# Minibinder replacements against a MarR-type domain

The target is an HTH marR-type domain-containing protein from Eubacteriales.

Target sequence: MAGERESVRRLMVAINRVDGIWYLLARKSGMKVNTISLLFALDDGKAHTQKQICEEWIIPRTTINTVVKECVELGYVELEQIDRSKEKLVRLTEKGMQYTQQVLELFYRSENEAMRRTLEIHSPDFIDSLTSYADFLQEEIKKKPQQEGINKK

Starting minibinder: MLLFKRMQDIYERAAEGLPPEEAEALKEFFEDRVDPALAVLFGESDESPEEQADLQDLDVLEAELSEFIERYRAAQQ

Modelled complex:
Amino acid sequence: MAGERESVRRLMVAINRVDGIWYLLARKSGMKVNTISLLFALDDGKAHTQKQICEEWIIPRTTINTVVKECVELGYVELEQIDRSKEKLVRLTEKGMQYTQQVLELFYRSENEAMRRTLEIHSPDFIDSLTSYADFLQEEIKKKPQQEGINKK
Amino acid sequence: MLLFKRMQDIYERAAEGLPPEEAEALKEFFEDRVDPALAVLFGESDESPEEQADLQDLDVLEAELSEFIERYRAAQQ
Repeated sequence: MAGERESVRRLMVAINRVDGIWYLLARKSGMKVNTISLLFALDDGKAHTQKQICEEWIIPRTTINTVVKECVELGYVELEQIDRSKEKLVRLTEKGMQYTQQVLELFYRSENEAMRRTLEIHSPDFIDSLTSYADFLQEEIKKKPQQEGINKK
Repeated sequence: MLLFKRMQDIYERAAEGLPPEEAEALKEFFEDRVDPALAVLFGESDESPEEQADLQDLDVLEAELSEFIERYRAAQQ
């Protein structure tokens, strides 16, 4: 529908604007984007699998291996074996937590202030709306549209 | 979707294994190439619609990075 198409386009532009500002912040930091993404993923102080990190933060699987290895060598990250699993848990060390807070301070300060100003004029319900949109989009992609819509004419 | 993340991934792939001087030159070229693409998204570009589309074309970016390295190498003595 024309109205839905326009709404999707506006959403995509908004998403790409945020993506572009994030790029500028990463460039100012002098850090690789995927290293910053790893630090964001681990900054909750919990252990995560590499699979979970790749999926939630959209880091290529081959890239995550390199970034994690570098962070282990620098003392920022540690690995924990899960029984006999091939996957290991990844967590910030105490040194890594301090480094992360130092490096990500600009990101957090900018994001928190932007969010604070947004919430002065909008409720946080837009976050739930975006989450619902992502869930619905995933559902639609899992359908087989070639059999239902494209080939029936 | 995630245009600049994808641009960054393309740049990182192109920079893989380059000698430090070439990697630094490519980084500077890439940053200068990305700035006008950002301007397009914020409505700050005065380029034609066709030029704006090229600025955000990932295949164009990949070719530009490749050509830059080739020219950089040819200019070295």

All structures and binding outcomes here are computed, not measured.

## Candidate 1

M1F/F4L/F30M/F42I likely disfavors complex formation, and strongly. The binder loses three aromatic rings: Phe4 against target Asp19, Gly20 and Tyr23, Phe30 against target Tyr23, and Phe42 against target Arg17 and Ile21. Binder Met1 only grazes the target. The candidate has no reliable pose, perhaps because aliphatic replacements cover these surfaces poorly.

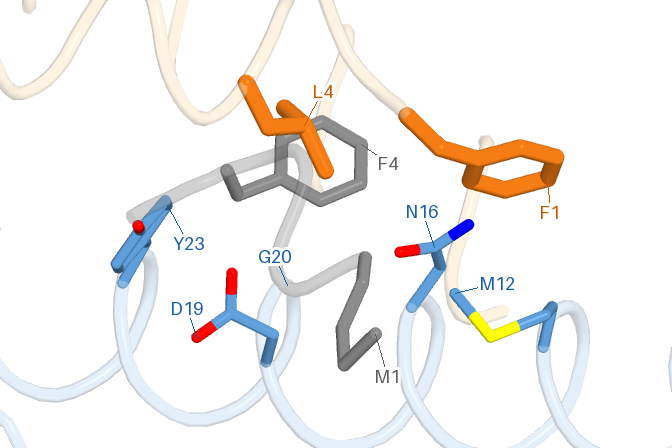
F4L and M1F near target Asn16, Asp19 and Tyr23, with old side chains gray, new ones orange and target residues blue. Only one of the repeated predictions is pictured each time, with dashes for its possible hydrogen bonds; the discussion ignores those that don't recur across predictions.

## Candidate 2

Carrying F4N/L41N, the design is predicted to be a much weaker binder than the parent sequence. Binder Leu41 rests on target Asn16, and its backbone hydrogen-bonds to target Arg17. Small, polar asparagines here and at Phe4 plausibly bury too little nonpolar surface.

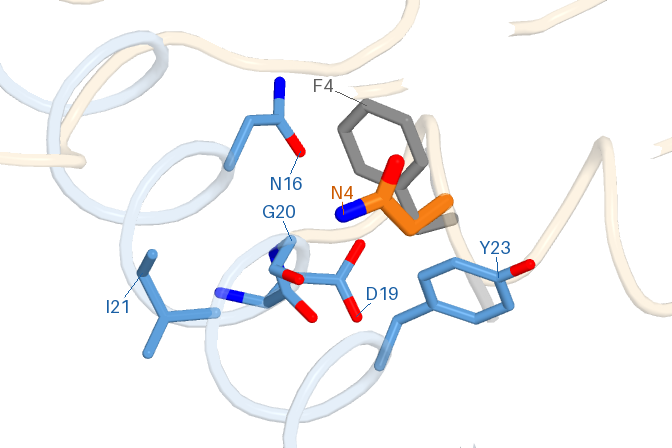
F4N, overlaid on the parent pose, near target Asp19, Gly20 and Tyr23.

## Candidate 3

The K5E/E12P variant's predicted grip is far looser than before. Binder Lys5 hydrogen-bonds to target Asn34 and, through its backbone, to target Asp19. Glutamate brings negative charge near that aspartate, while proline at the peripheral position 12 may disrupt the first helix. Either could explain why no dependable pose emerges.

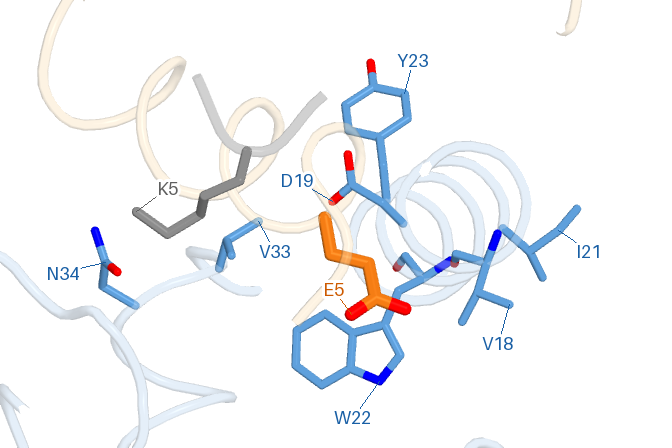
K5E, overlaid on the parent pose, near target Asp19, Val33 and Asn34.

## Candidate 4

The F4Y/E12Q/F30Y/E31W variant is expected to bind much worse. Binder positions 4 and 30 keep their rings but gain hydroxyls, which may be costly to bury near target Tyr23. Bulky tryptophan also displaces binder Glu31 beside target Arg27. Without a credible pose, the causes cannot be separated.

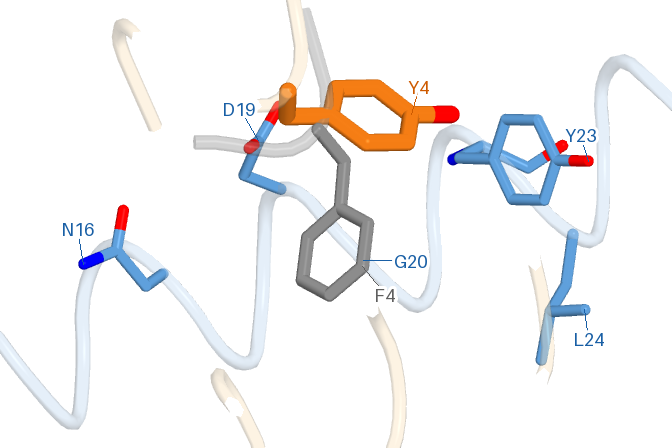
F4Y, overlaid on the parent pose, near target Gly20, Tyr23 and Leu24.

## Candidate 5

I'd call L3V/E31D a heavy loser for predicted binding. Binder Leu3 hydrogen-bonds to target Asn16 and Asp19, and Glu31 to target Arg27, both through the backbone. The replacements keep those atoms, so the contacts hardly explain the loss. Both new residues are poorer helix formers, which may matter.

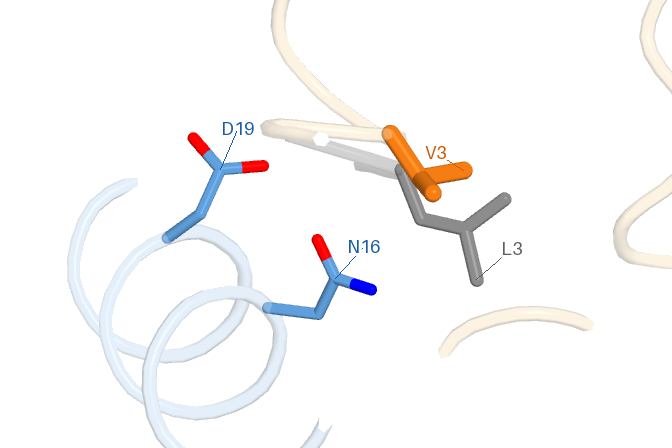
L3V near target Asn16 and Asp19.

## Candidate 6

F4M/E31V likely works strongly against complex formation. Methionine is hydrophobic but lacks the flat face that binder Phe4 lays over target Gly20, and valine removes an acid beside target Arg27. Both changes could contribute to the uncertain docking.

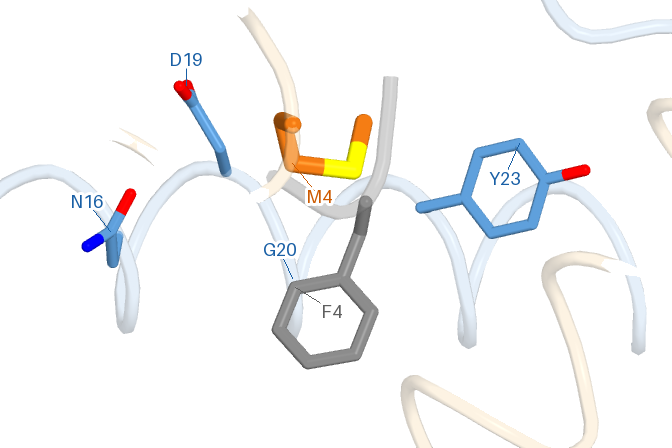
F4M near target Asp19, Gly20 and Tyr23.

## Candidate 7

Carrying F4A/Q8Y/E12Y/F42L, the design is modelled as a far weaker binder. Alanine strips away the binder's Phe4 ring, and leucine shrinks its cover over target Arg17 and Ile21. Tyrosines at binder positions 8 and 12, by target Val33 and Lys32, do not appear to compensate.

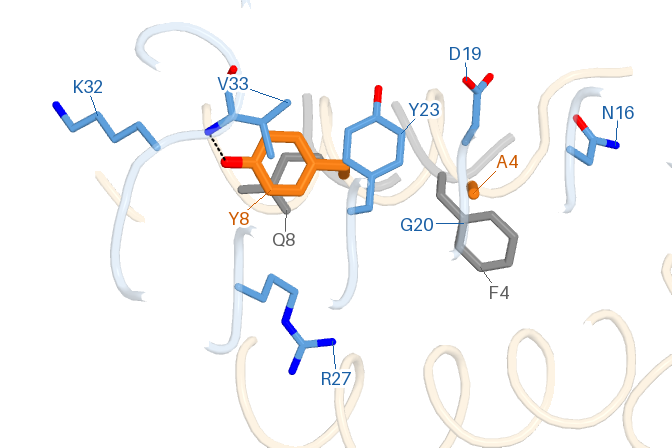
F4A and Q8Y near target Gly20, Tyr23 and Val33.

## Candidate 8

The modelled grip of L2Q/F4N/E31Q/L41Q is much looser than before. Binder Leu2, in the opening loop, leans on target Asp19. It turns polar along with Phe4 and Leu41, while Glu31 loses its charge. Lost hydrophobic packing is a plausible reason that the candidate finds no settled pose.

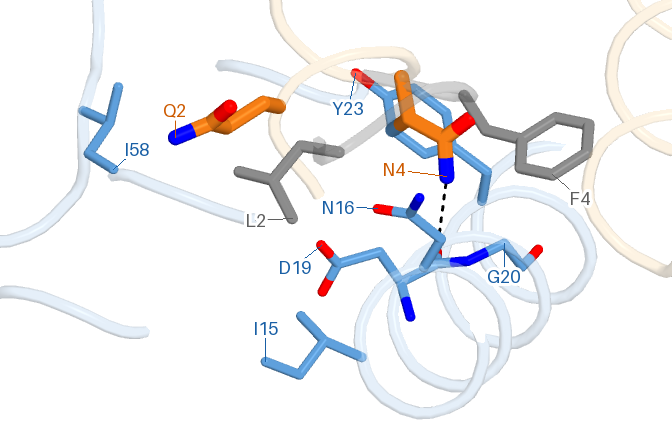
F4N and L2Q near target Asp19, Tyr23 and Ile58.

## Candidate 9

The Q8M/E24A variant is predicted to bind the target better. Binder Gln8 touches only target Val33, whereas Met8 also reaches target Tyr23, a nonpolar contact that may explain the gain. Binder position 24 has no stable target contact either way, though alanine could steady the second helix. The backbone bond from binder Glu31 to target Arg27 disappears. This candidate becomes the parent sequence.

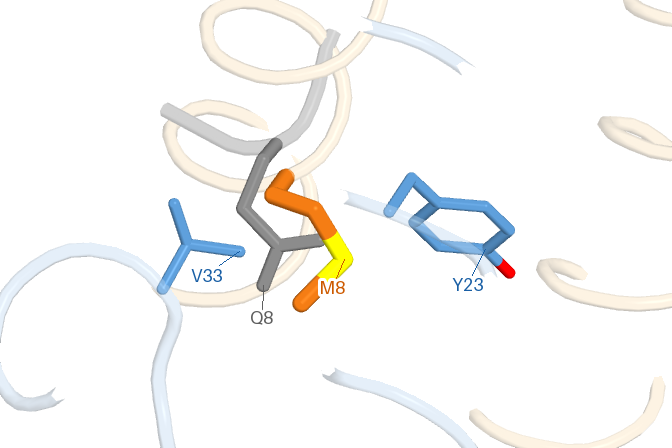
Q8M near target Tyr23 and Val33.

## Candidate 10

I'd call D9E/D35M/L38A/L41E a major loser in predicted binding. The binder gives up the salt bridge from Asp35 to target Arg27, along with the Leu38 side chain that covers target Gly20, Tyr23 and Leu24. Leu41 turns acidic, and Asp9, which bonds to target Asn34, lengthens. The second helix probably loses too much support.

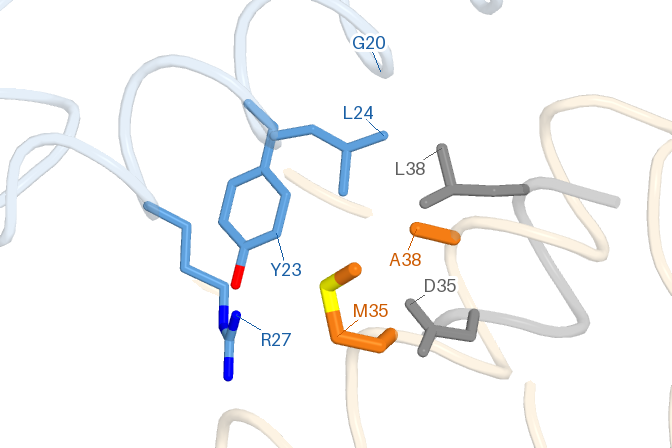
L38A and D35M near target Gly20, Leu24 and Arg27.

## Candidate 11

E12S/D35V likely disfavors complex formation by a wide margin. Binder Glu12 lies against target Lys32, and Asp35 pairs with target Arg27. Neither serine nor valine can match a positive charge, which may be why no trustworthy pose remains.

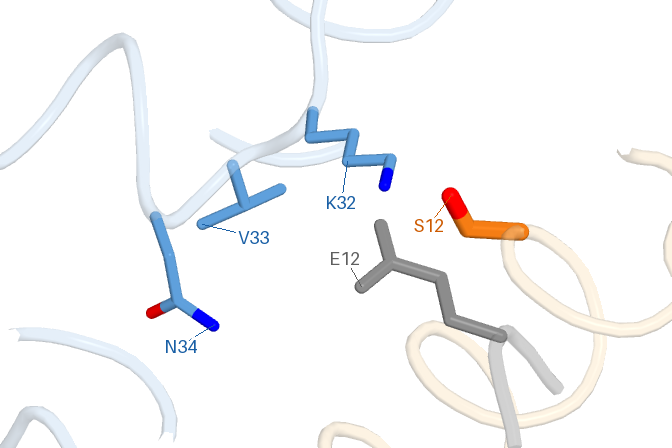
E12S, overlaid on the parent pose, near target Lys32, Val33 and Asn34.

## Candidate 12

With F30Y/D35L, the design is expected to be a much weaker binder than the parent sequence. This is another loss without the salt bridge to target Arg27, suggesting that hydrophobic residues cannot stand in for binder Asp35. The added hydroxyl near target Tyr23 may share the blame.

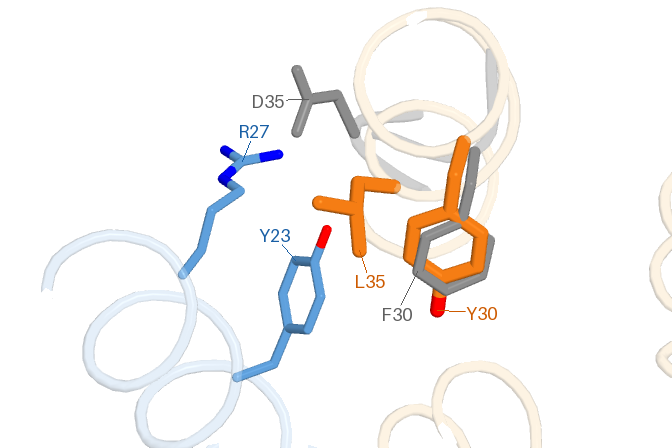
D35L and F30Y, overlaid on the parent pose, near target Tyr23 and Arg27.

## Candidate 13

The M1F/L3I/F4Y/F42H variant's computed grip is far looser. Binder Phe4 and Phe42 both become more polar rings, which may sit poorly against target Gly20 and Ile21. The two other replacements alter the binder's tip near target Asn16, so no single cause stands out.

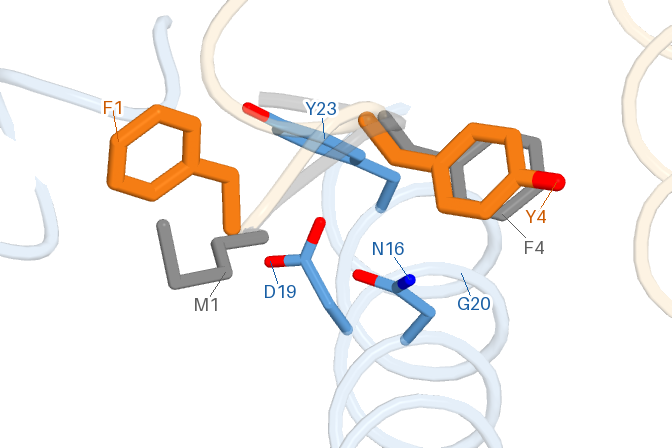
F4Y and M1F near target Asn16, Asp19 and Tyr23.

## Candidate 14

The K5R/E12R variant is predicted to bind worse, though it keeps a pose. Binder Arg5 still touches target Val33 and gains a hydrogen bond to Ser37, but loses lysine's bonds to target Asp19 and Asn34. Binder Arg12 only brushes target Lys32, perhaps through charge repulsion. Binder Met8 also leaves target Val33, while Glu31 regains its backbone bond to target Arg27. The parent sequence stays.

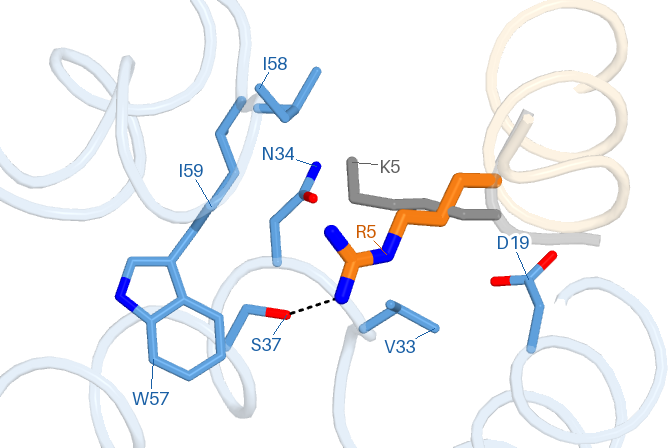
K5R near target Asp19, Asn34 and Ser37.

## Candidate 15

I'd call F4Y/F30H/L38T/F42L a severe loser for expected binding. All four binder positions line the target stretch from Arg17 to Leu24. Each replacement is smaller or more polar, probably weakening a shared hydrophobic surface.

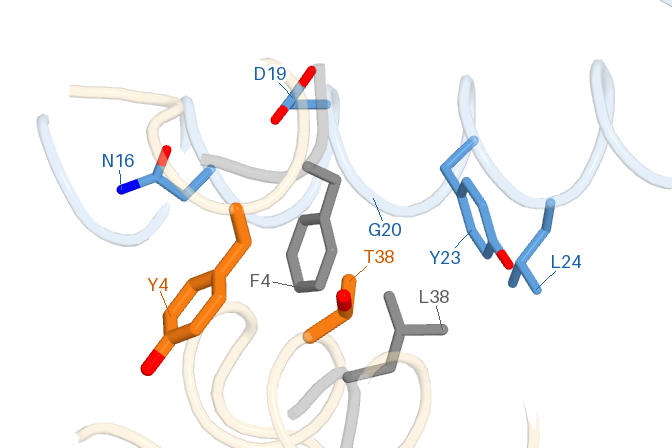
F4Y and L38T, overlaid on the parent pose, near target Gly20, Tyr23 and Leu24.

## Candidate 16

L2F/M8N/D9N/L41I likely favors complex formation, and strongly. Binder Asn9 keeps aspartate's hydrogen bond to target Asn34, adds one to the backbone of target Ile58 and rests on Pro60. Unlike aspartate, its amide can donate a hydrogen bond, which may suit that loop. Binder Phe2 retains leucine's contacts with target Asp19 and Ile58, while Ile41 packs against target Arg17 as well as Asn16.

Elsewhere, binder Lys5 gains target Ser37 and Ile58, and Glu12 trades target Lys32 for a hydrogen bond to Asn34. Binder Asn8 keeps target Val33, but both it and Leu38 lose target Tyr23, so Met8's extra reach appears dispensable. No replacement can be credited alone, and all four enter the new parent sequence.

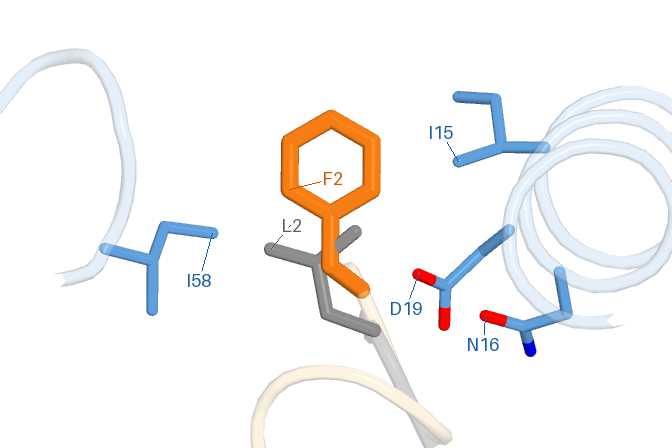
L2F near target Asp19 and Ile58.

## Candidate 17

Carrying R13Q/V34A, the design is predicted to bind about as well as the parent sequence. Binder Ala34 still touches target Tyr23, and Gln13 reaches target Pro60, where arginine had no lasting contact. Binder Lys5 swaps target Ser37 for backbone bonds to Trp57 and Ile58. Binder Arg6 gains target Ile58, while Phe42 loses target Arg17. These shifts seem to cancel, and neither replacement is kept.

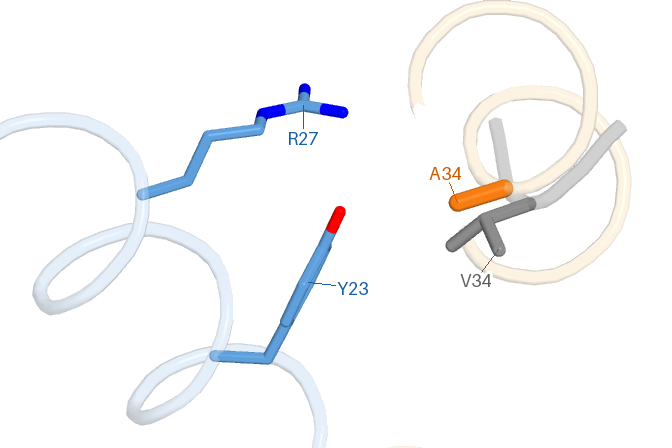
V34A near target Tyr23 and Arg27.

## Candidate 18

The M1D/R13Q variant's predicted grip is far looser than before, with no reliable pose. Since R13Q is tolerated alongside V34A, suspicion falls on M1D. Binder Met1 only skims target Met12, Ile15 and Asn16, so its contacts explain little, though a charge may be unwelcome beside that partly nonpolar patch.

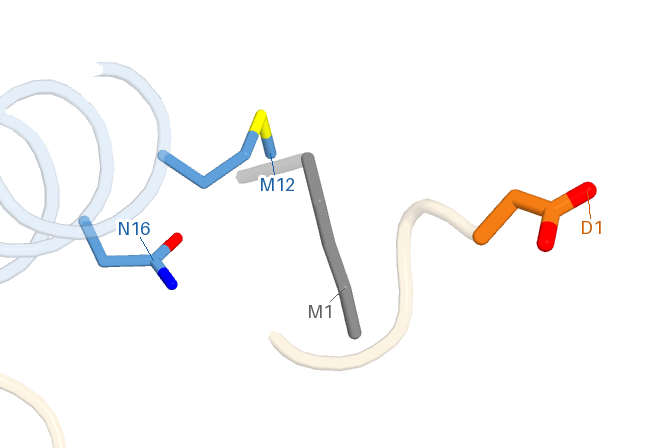
M1D, overlaid on the parent pose, near target Met12 and Asn16.

## What the predictions favor

Candidate 16 is the best design overall, with a confidently modelled interface and far better predicted binding than the start. It carries L2F/Q8N/D9N/E24A/L41I.

Final minibinder: MFLFKRMNNIYERAAEGLPPEEAAALKEFFEDRVDPALAVIFGESDESPEEQADLQDLDVLEAELSEFIERYRAAQQ

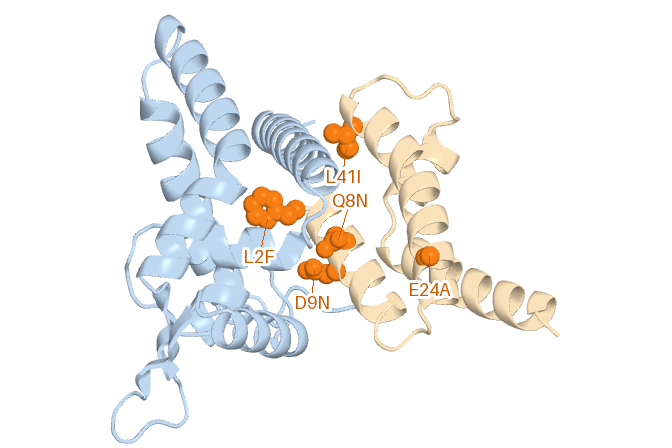
The final complex, with the target pale blue, the binder pale orange and side chains that differ from the start as orange spheres.

The predictions favor hydrophobic cover along the target helix from Asn16 to Leu24, supplied by binder Phe4, Phe30, Leu38, Phe42 and a leucine or isoleucine at 41. Binder Phe2 or Leu2 suits target Asp19 and Ile58, while binder position 34 tolerates alanine.

Polar contacts frame this core. The backbone of binder residues 3 to 5 bonds to target Asp19, and binder Asp35 supplies an acid for target Arg27. Binder Lys5, Asn9 and Glu12 hydrogen-bond to target Asn34, with Lys5 and Asn9 also reaching the target's Ile58 loop.

The predictions argue against shrinking the core or making it polar, replacing binder Phe4 even with tyrosine, removing the acids at 12, 31 or 35, or placing an acid at 1 or 5. Every candidate combines replacements, so these preferences remain inferences.